Interviewer: The target is Immunity protein 51 of a polymorphic toxin system from Mycobacteriaceae: MDPFFLDDEDPASVALLLSTGDLTVDAAVEAHGHTPNGDFWTGVAEYLISNYRPDLSDVFEFDPEAGTFAAYGNRDQLLALADLMRPAVTDSDAIGALISTATAAGHEFDD

The starting minibinder is: SLEEEDEELLEMLEAKLEELQAKQEMYLRQFRAVKKAKKALVAANAAAGGASEIIEELDEIMRLLQRRYARAHREKHKVKKEIKRVRRR

The two are predicted to dock like this:
Amino acid sequence: MDPFFLDDEDPASVALLLSTGDLTVDAAVEAHGHTPNGDFWTGVAEYLISNYRPDLSDVFEFDPEAGTFAAYGNRDQLLALADLMRPAVTDSDAIGALISTATAAGHEFDD
Amino acid sequence: SLEEEDEELLEMLEAKLEELQAKQEMYLRQFRAVKKAKKALVAANAAAGGASEIIEELDEIMRLLQRRYARAHREKHKVKKEIKRVRRR
């Protein structure tokens, strides 16, 4: 699951969490004019869903905080979301390219 | 009155949210400290090839702290929903 944590204590509403603010990609996020907080990574999730997994639209309840990305929902769908996001969360070139492409497409990050 | 009861309920819920936030921050600090210690231990033992039992124990502590962090977040999520419900009344 790295760098995500899956909390399945409640199998009817599983949680996918990412602790923000200490990721190696943070410098790249800041260099592109954004704050790498929970709202930013929610924007990344929404962009990736709309572009690559529109079947995952509106299936999650996001609850971001300054230090946390969080999504609640179905276990298998959350695992798919984690796989979708992992390159952006772990690769500075990937997140930089994503920000550039998403901004060019008109996507607004709420960070 | 019902309005006074709602204001008292909101104050209690907001205090609970602050308590949960403090707990979540504590668990994150503890997790990061254990992770740093594990990293140092792995580096110290790379040439010797030992300490796998201690590293496994640190991993278990890290998983425990992650579960506590997640539980605190889940409780905050519930409290935030309750606050919204009361405010809509």
């Amino acid at each position: 699951m790295d760098p995500f944590f899956l909390d399945d204590e409640d199998p009817a509403s599983v949680a996918l969490l990412l602790s923000t603010g200490d990721l190696t990609v943070d410098a790249a996020v800041e260099a592109h004019g954004h704050t790498p907080n929970g709202d930013f990574w929610t924007g990344v999730a929404e962009y990736l869903i709309s572009n690559y997994r529109p079947d995952l639209s509106d299936v999650f309840e996001f609850d971001p905080e300054a230090g946390t990305f969080a999504a609640y929902g179905n276990r298998d769908q959350l695992l798919a979301l984690a796989d979708l996001m992992r390159p952006a969360v772990t690769d500075s070139d990937a997140i930089g390219a994503l920000i550039s492409t998403a901004t060019a497409a008109g996507h607004e990050f709420d960070d | 009155s019902l309005e006074e009861e709602d204001e008292e309920l909101l104050e209690m819920l907001e205090a609970k949210l602050e308590e949960l936030q403090a707990k979540q921050e504590m668990y994150l600090r503890q997790f990061r400290a254990v992770k740093k210690a594990k990293k140092a231990l792995v580096a110290a033992n790379a040439a010797a090839g030992g300490a796998s039992e201690i590293i496994e124990e640190l991993d278990e502590i890290m998983r425990l702290l992650q579960r506590r962090y997640a539980r605190a977040h889940r409780e905050k999520h519930k409290v935030k929903k309750e606050i919204k419900r009361v405010r809509r009344r």

All structures and effects on binding here are computed, and none has been measured.

The first mutant changes Q to H at position 21, A to L at 70, K to A at 76 and K to Q at 80. The binder's Q21 grazes target E65, its A70 rests on target F5, D7 and L17, and both lysines form salt bridges to target E65, with K80 also reaching target D63. Should I prioritize it?

Designer: No, predicted binding falls sharply. There is no reliable bound arrangement from which to read new contacts. Removing positive charges beside an acidic patch may hurt, but no single change can be blamed.

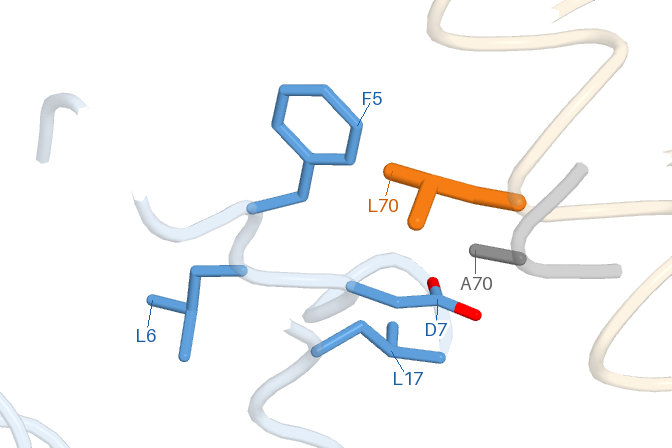
A to L at position 70 near target F5, D7 and L17, with the old side chain gray, the new one orange and target residues blue. Throughout, dashed lines are the polar contacts of just the one model drawn; the text follows the consensus of the predictions, so the two can differ.

Interviewer: Back on the starting design, take R to Q at position 32, R to Y at 63, R to K at 67 and Y to W at 69. R32 engages target T20 and D22, R63 has no regular partner, R67 touches target F5, and Y69 meets target L17 and T68. What happens to affinity?

Designer: Predicted affinity rises, and this becomes the current lead. W69 spreads across target strand residues L17, L18, S19 and T68. Y63 joins K67 against target F5, while Q32 only brushes target D22. Broader aromatic coverage of the strands plausibly helps, though the changes come together.

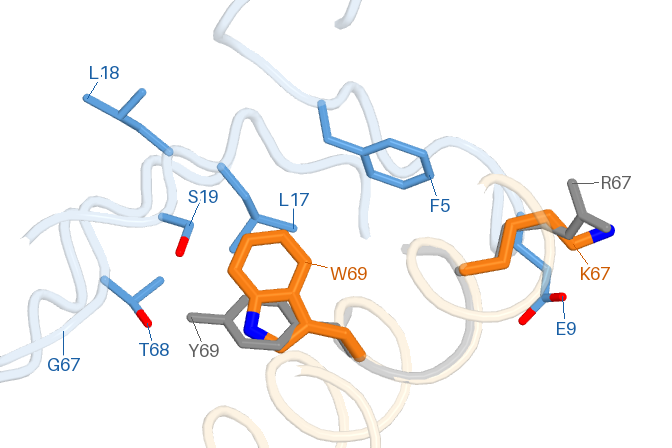
Y to W at position 69 and R to K at 67, with target F5, L17, L18, S19 and T68.

Interviewer: Consider Q to N at position 21, R to Y at 74, K to E at 76 and K to R at 80. Q21 and the lysines have their original partners. R74 pairs with target D7 and E9 and lies against target D10, S13 and Y72. Does this mutant lose affinity?

Designer: Yes, a loss is predicted. Y74 still meets target S13 and Y72 but cannot form the salt bridges, and E76 puts negative charge beside target E65. Both seem ill suited to an acidic surface. N21 and R80 keep the old partners.

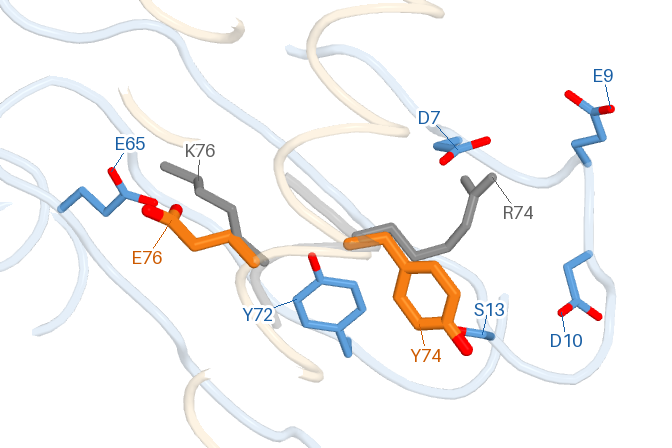
R to Y at position 74 and K to E at 76, with target D7, E9, S13, E65 and Y72.

Interviewer: Suppose the binder carries Q to H at position 24, K to W at 67, A to R at 70 and R to G at 74. Q24 skims target E65 and T68, K67 touches target F5, binder A70 meets target F5 and D7, and R74 bridges to target D7 and E9. Would binding get stronger?

Designer: No, modelled binding stays about the same, so the current lead stands. G74 gives up the salt bridges, but R70 pairs with target D7 and may compensate. W67 hydrogen-bonds to target E9, and H24 to target T68. Binder F31 also reaches target F5 as Y63 leaves it.

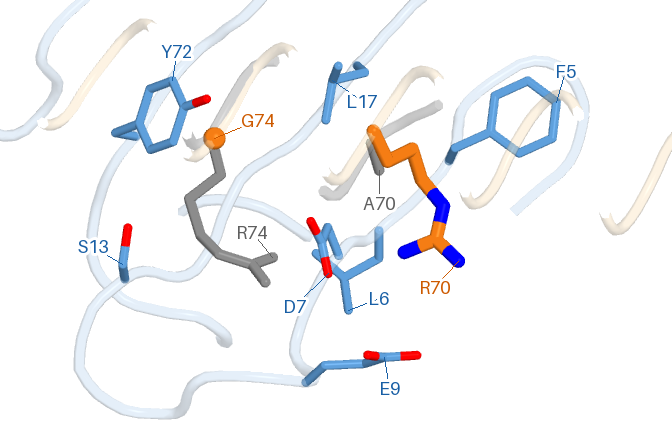
A to R at position 70 and R to G at 74, with target F5, D7, E9, L17 and Y72.

Interviewer: Would Q to S at position 24, in the first helix, compromise the hold? The glutamine makes only glancing contact with target E65 and T68.

Designer: Unlikely; the hold is predicted to tighten, and this becomes the current lead. S24 has no lasting contact itself, but binder L28 settles against target S19 and G67, and F31 against target S19. Binder H73 loses contact with target T68 and A70. The smaller side chain may let the first helix sit closer.

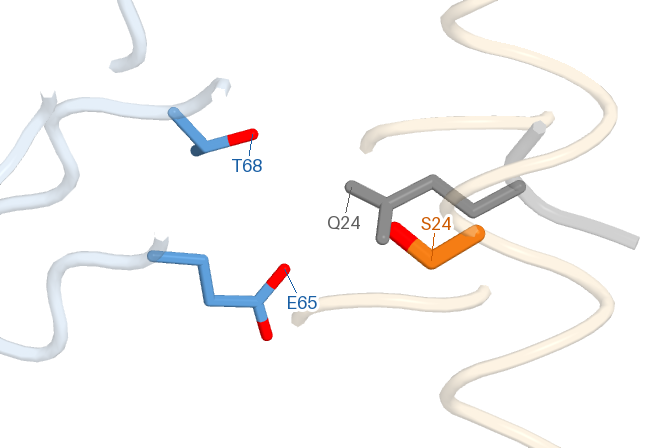
Q to S at position 24, with target E65 and T68.

Interviewer: Now take R to K at position 71, H to F at 73, R to Y at 74 and K to L at 80, all in the second helix. R71 pairs with target E9, R74 with target D7 and E9, and K80 with target D63. H73 hydrogen-bonds to the target's Y72 and D63 backbone. Is this a priority to make?

Designer: No, computed binding falls. F73 touches a wider patch but loses the hydrogen bonds. Y74 hydrogen-bonds to target S13, K71 merely grazes target D7, and L80 skims target D63. The added ring contacts apparently cannot replace the lost polar interactions.

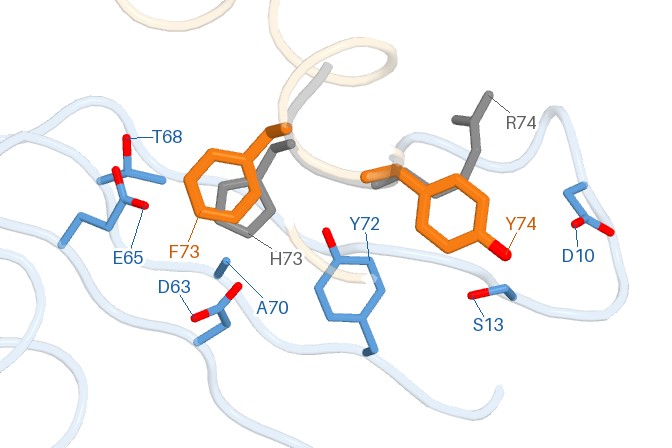
H to F at position 73 and R to Y at 74, with target S13, D63, E65, T68 and Y72.

Interviewer: Another mutant has L to I at position 28, Q to L at 32, A to N at 70 and K to Y at 81. L28 lies on target S19 and G67, Q32 hydrogen-bonds to target S19 and T20, binder A70 touches target F5 and D7, and K81 pairs with target E61. How does affinity respond?

Designer: It drops steeply in the prediction. I28, L32 and Y81 all disengage, and N70 meets target L17 instead. Binder F31 and K35 lose contacts too, suggesting that a loosened first helix is part of the cost.

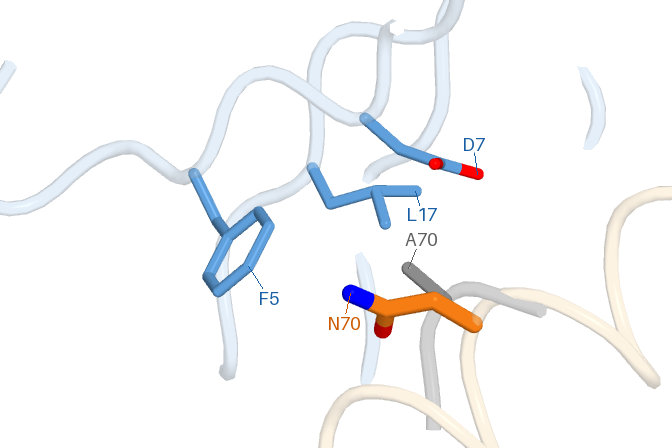
A to N at position 70, with target F5, D7 and L17.

Interviewer: Binder L20, in the first helix, has no consistent target partner. Does L to Q at position 20 cost affinity?

Designer: No, predicted affinity is preserved, and the change is not kept. Q20 is also unengaged. Binder K76 gains a salt bridge to target D63 without evident benefit.

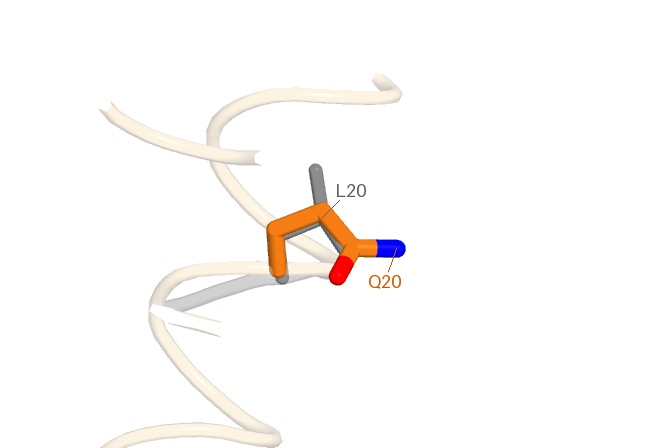
L to Q at position 20, with no target residue near enough to show.

Interviewer: Binder E82, in the second helix, also lacks a partner. With E to A at position 82, would binding strengthen?

Designer: No, it is expected to stay about level, so the current lead remains. A82 stays off the target too, and the removed charge probably lies too far away to matter.

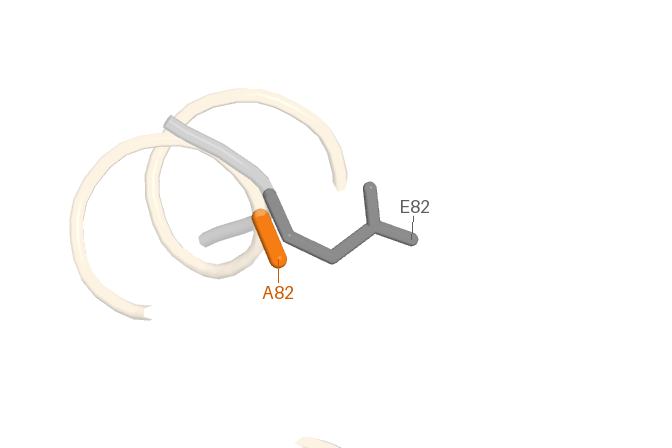
E to A at position 82, with no target residue within drawing range.

Interviewer: Consider Y to S at position 63, R to H at 71, H to N at 73 and R to V at 74. Y63 rests on target F5, H73 on target L17, D63 and Y72, and the arginines engage the acidic stretch around target E9. Would these changes compromise the hold?

Designer: Yes, the modelled hold weakens. S63 leaves target F5, N73 retains only a hydrogen bond from its backbone to target Y72, and H71 and V74 make faint contacts. Losing ring packing and charge pairing together is the likely reason.

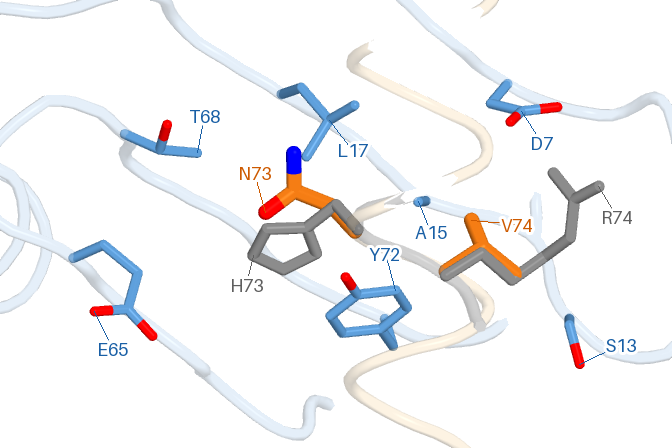
H to N at position 73 and R to V at 74, with target D7, S13, L17 and Y72.

Interviewer: Binder E3 sits near the start of the chain, off the interface. Should I prioritize E to Y at position 3?

Designer: There is no particular reason to; predicted binding is essentially unchanged. Y3 finds no target surface for its ring and is not carried forward.

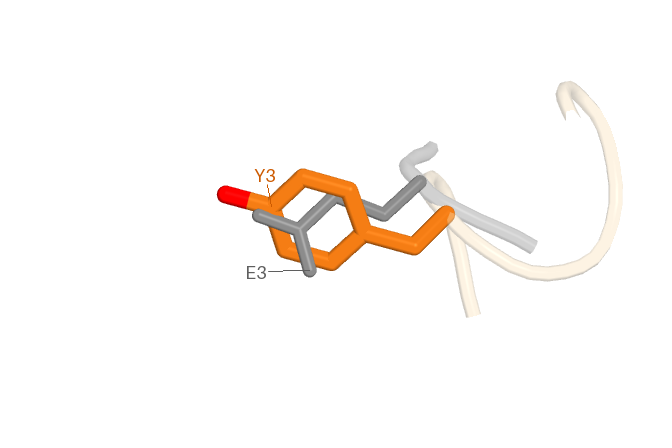
E to Y at position 3, with no target residue close enough to appear.

Interviewer: What happens to affinity with V to I at position 42, where the first helix makes no sustained contact?

Designer: Computed affinity holds steady, and the current lead stays. I42 is likewise unengaged, so its extra carbon presumably adds nothing to the interface.

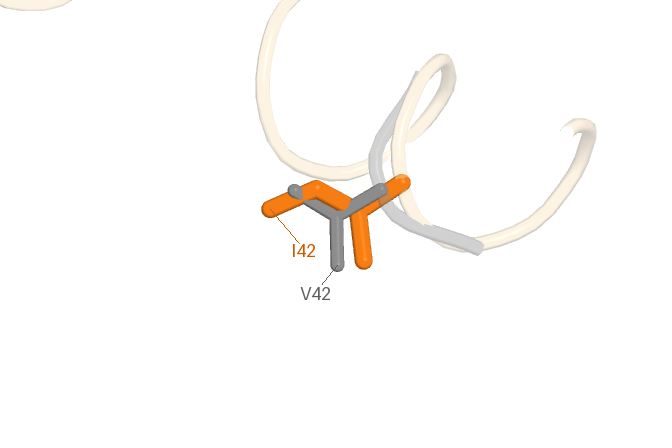
V to I at position 42, with no target residue near enough to draw.

Interviewer: In the current lead, Q21 has no stable partner. Does the mutant with Q to R at position 21 lose affinity?

Designer: No, affinity is predicted to stay much the same, and the change is left out. R21 does form a salt bridge to target E65. Binder K76 already pairs with that residue, so the addition may be redundant.

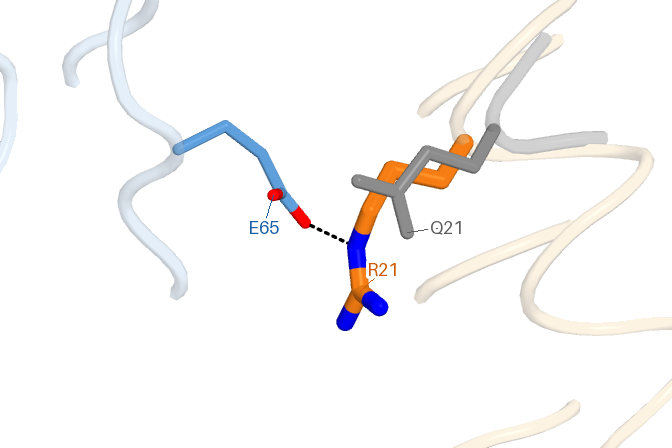
Q to R at position 21, with target E65.

Interviewer: Binder I61, in the second helix, does not engage the target. Would I to T at position 61 strengthen binding?

Designer: No, expected binding is about the same, and isoleucine stays. T61 is also out of contact, which probably explains why its polarity matters little.

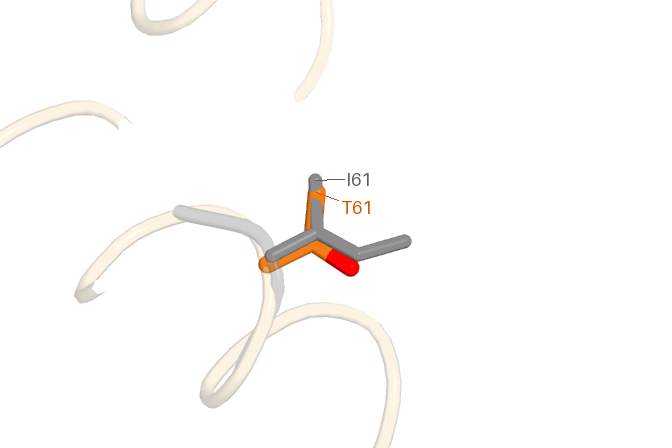
I to T at position 61, with no target residue close enough to show.

Interviewer: Take W to G at position 69, R to W at 71, K to R at 76 and K to S at 81. W69 covers target L17, L18, S19 and T68, while the others pair with target E9, E65 and E61 respectively. Is the hold likely to suffer?

Designer: Yes, it is predicted to weaken. R76 preserves its salt bridge, but G69, W71 and S81 make no persistent contact. Uncovering the strands and losing charge pairs could both contribute, and glycine may also unsettle the helix.

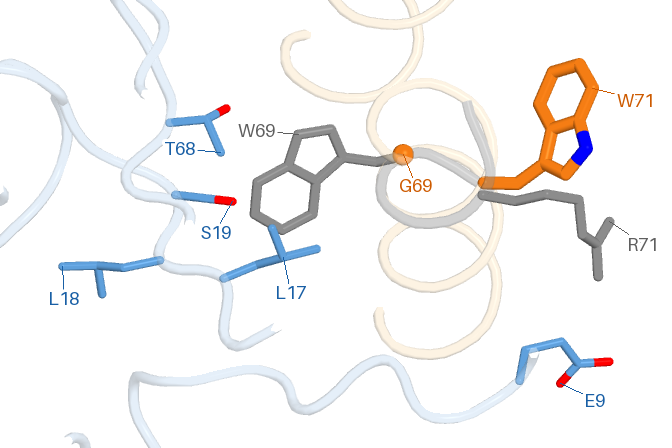
W to G at position 69 and R to W at 71, with target E9, L17, L18, S19 and T68.

Interviewer: Binder Q32 hydrogen-bonds to the target's S19 and T20 backbone and leans on target D22. Should I prioritize Q to N at position 32?

Designer: No, predicted binding falls. N32 only brushes target D22, and binder L28 and F31 lose their packing. Asparagine offers the same amide on a chain one carbon shorter, so reach seems to matter here.

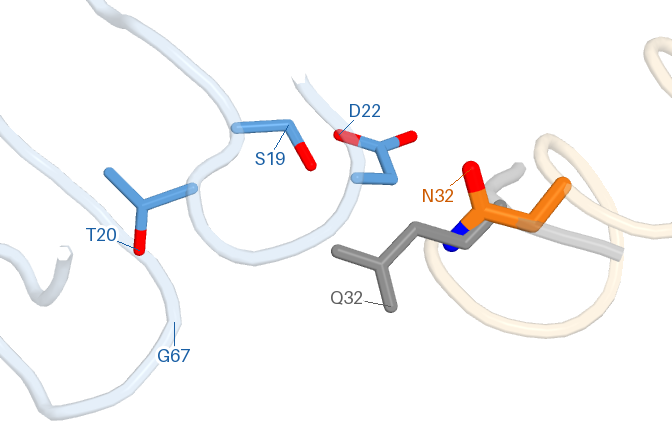
Q to N at position 32, with target S19, T20, D22 and G67.

Interviewer: Which design comes out best overall?

Designer: The current lead, with stronger predicted binding than the start and a confidently modelled interface. It carries Q to S at position 24, R to Q at 32, R to Y at 63, R to K at 67 and Y to W at 69.

Its sequence is: SLEEEDEELLEMLEAKLEELQAKSEMYLRQFQAVKKAKKALVAANAAAGGASEIIEELDEIMYLLQKRWARAHREKHKVKKEIKRVRRR

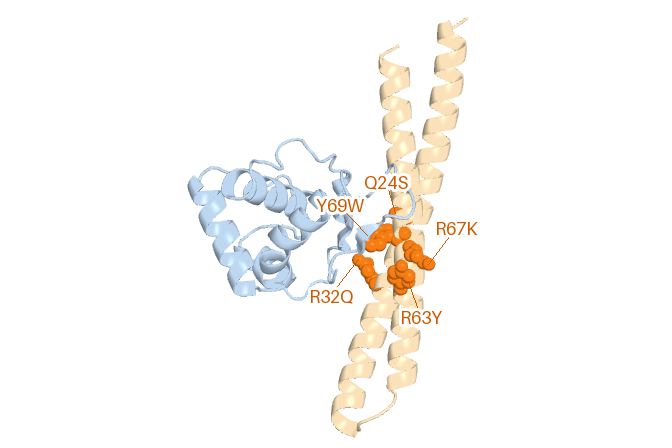
The whole final complex, with the target pale blue, the binder pale orange and side chains that differ from the start as orange spheres.

Interviewer: What does this target want from a binder?

Designer: The predictions favor a second helix that lays rings on the target's strands: Y63 on target F5, W69 across target L17 to S19 and T68, and the hydrogen-bonding H73 and H77 beside target D63 and Y72. Around these they favor positive side chains, with R71, R74 and K78 facing target D7, E9 and D10, and K76, K80 and K81 facing target E61, D63 and E65. That picture rests on contacts and grouped changes, so individual contributions are uncertain. Alanine suits binder position 70, though arginine is tolerated in a mutant that also has G74.

On the first helix, they favor a small serine at 24 and glutamine's reach at 32, with hydrophobic L28 and F31 against target S19 and K35 paired with target D22. They argue against shortening Q32, stripping away the rings, removing positive charges without replacement or placing an acid beside target E65. Another positive charge at target E65, or changes away from the interface, bring no predicted gain.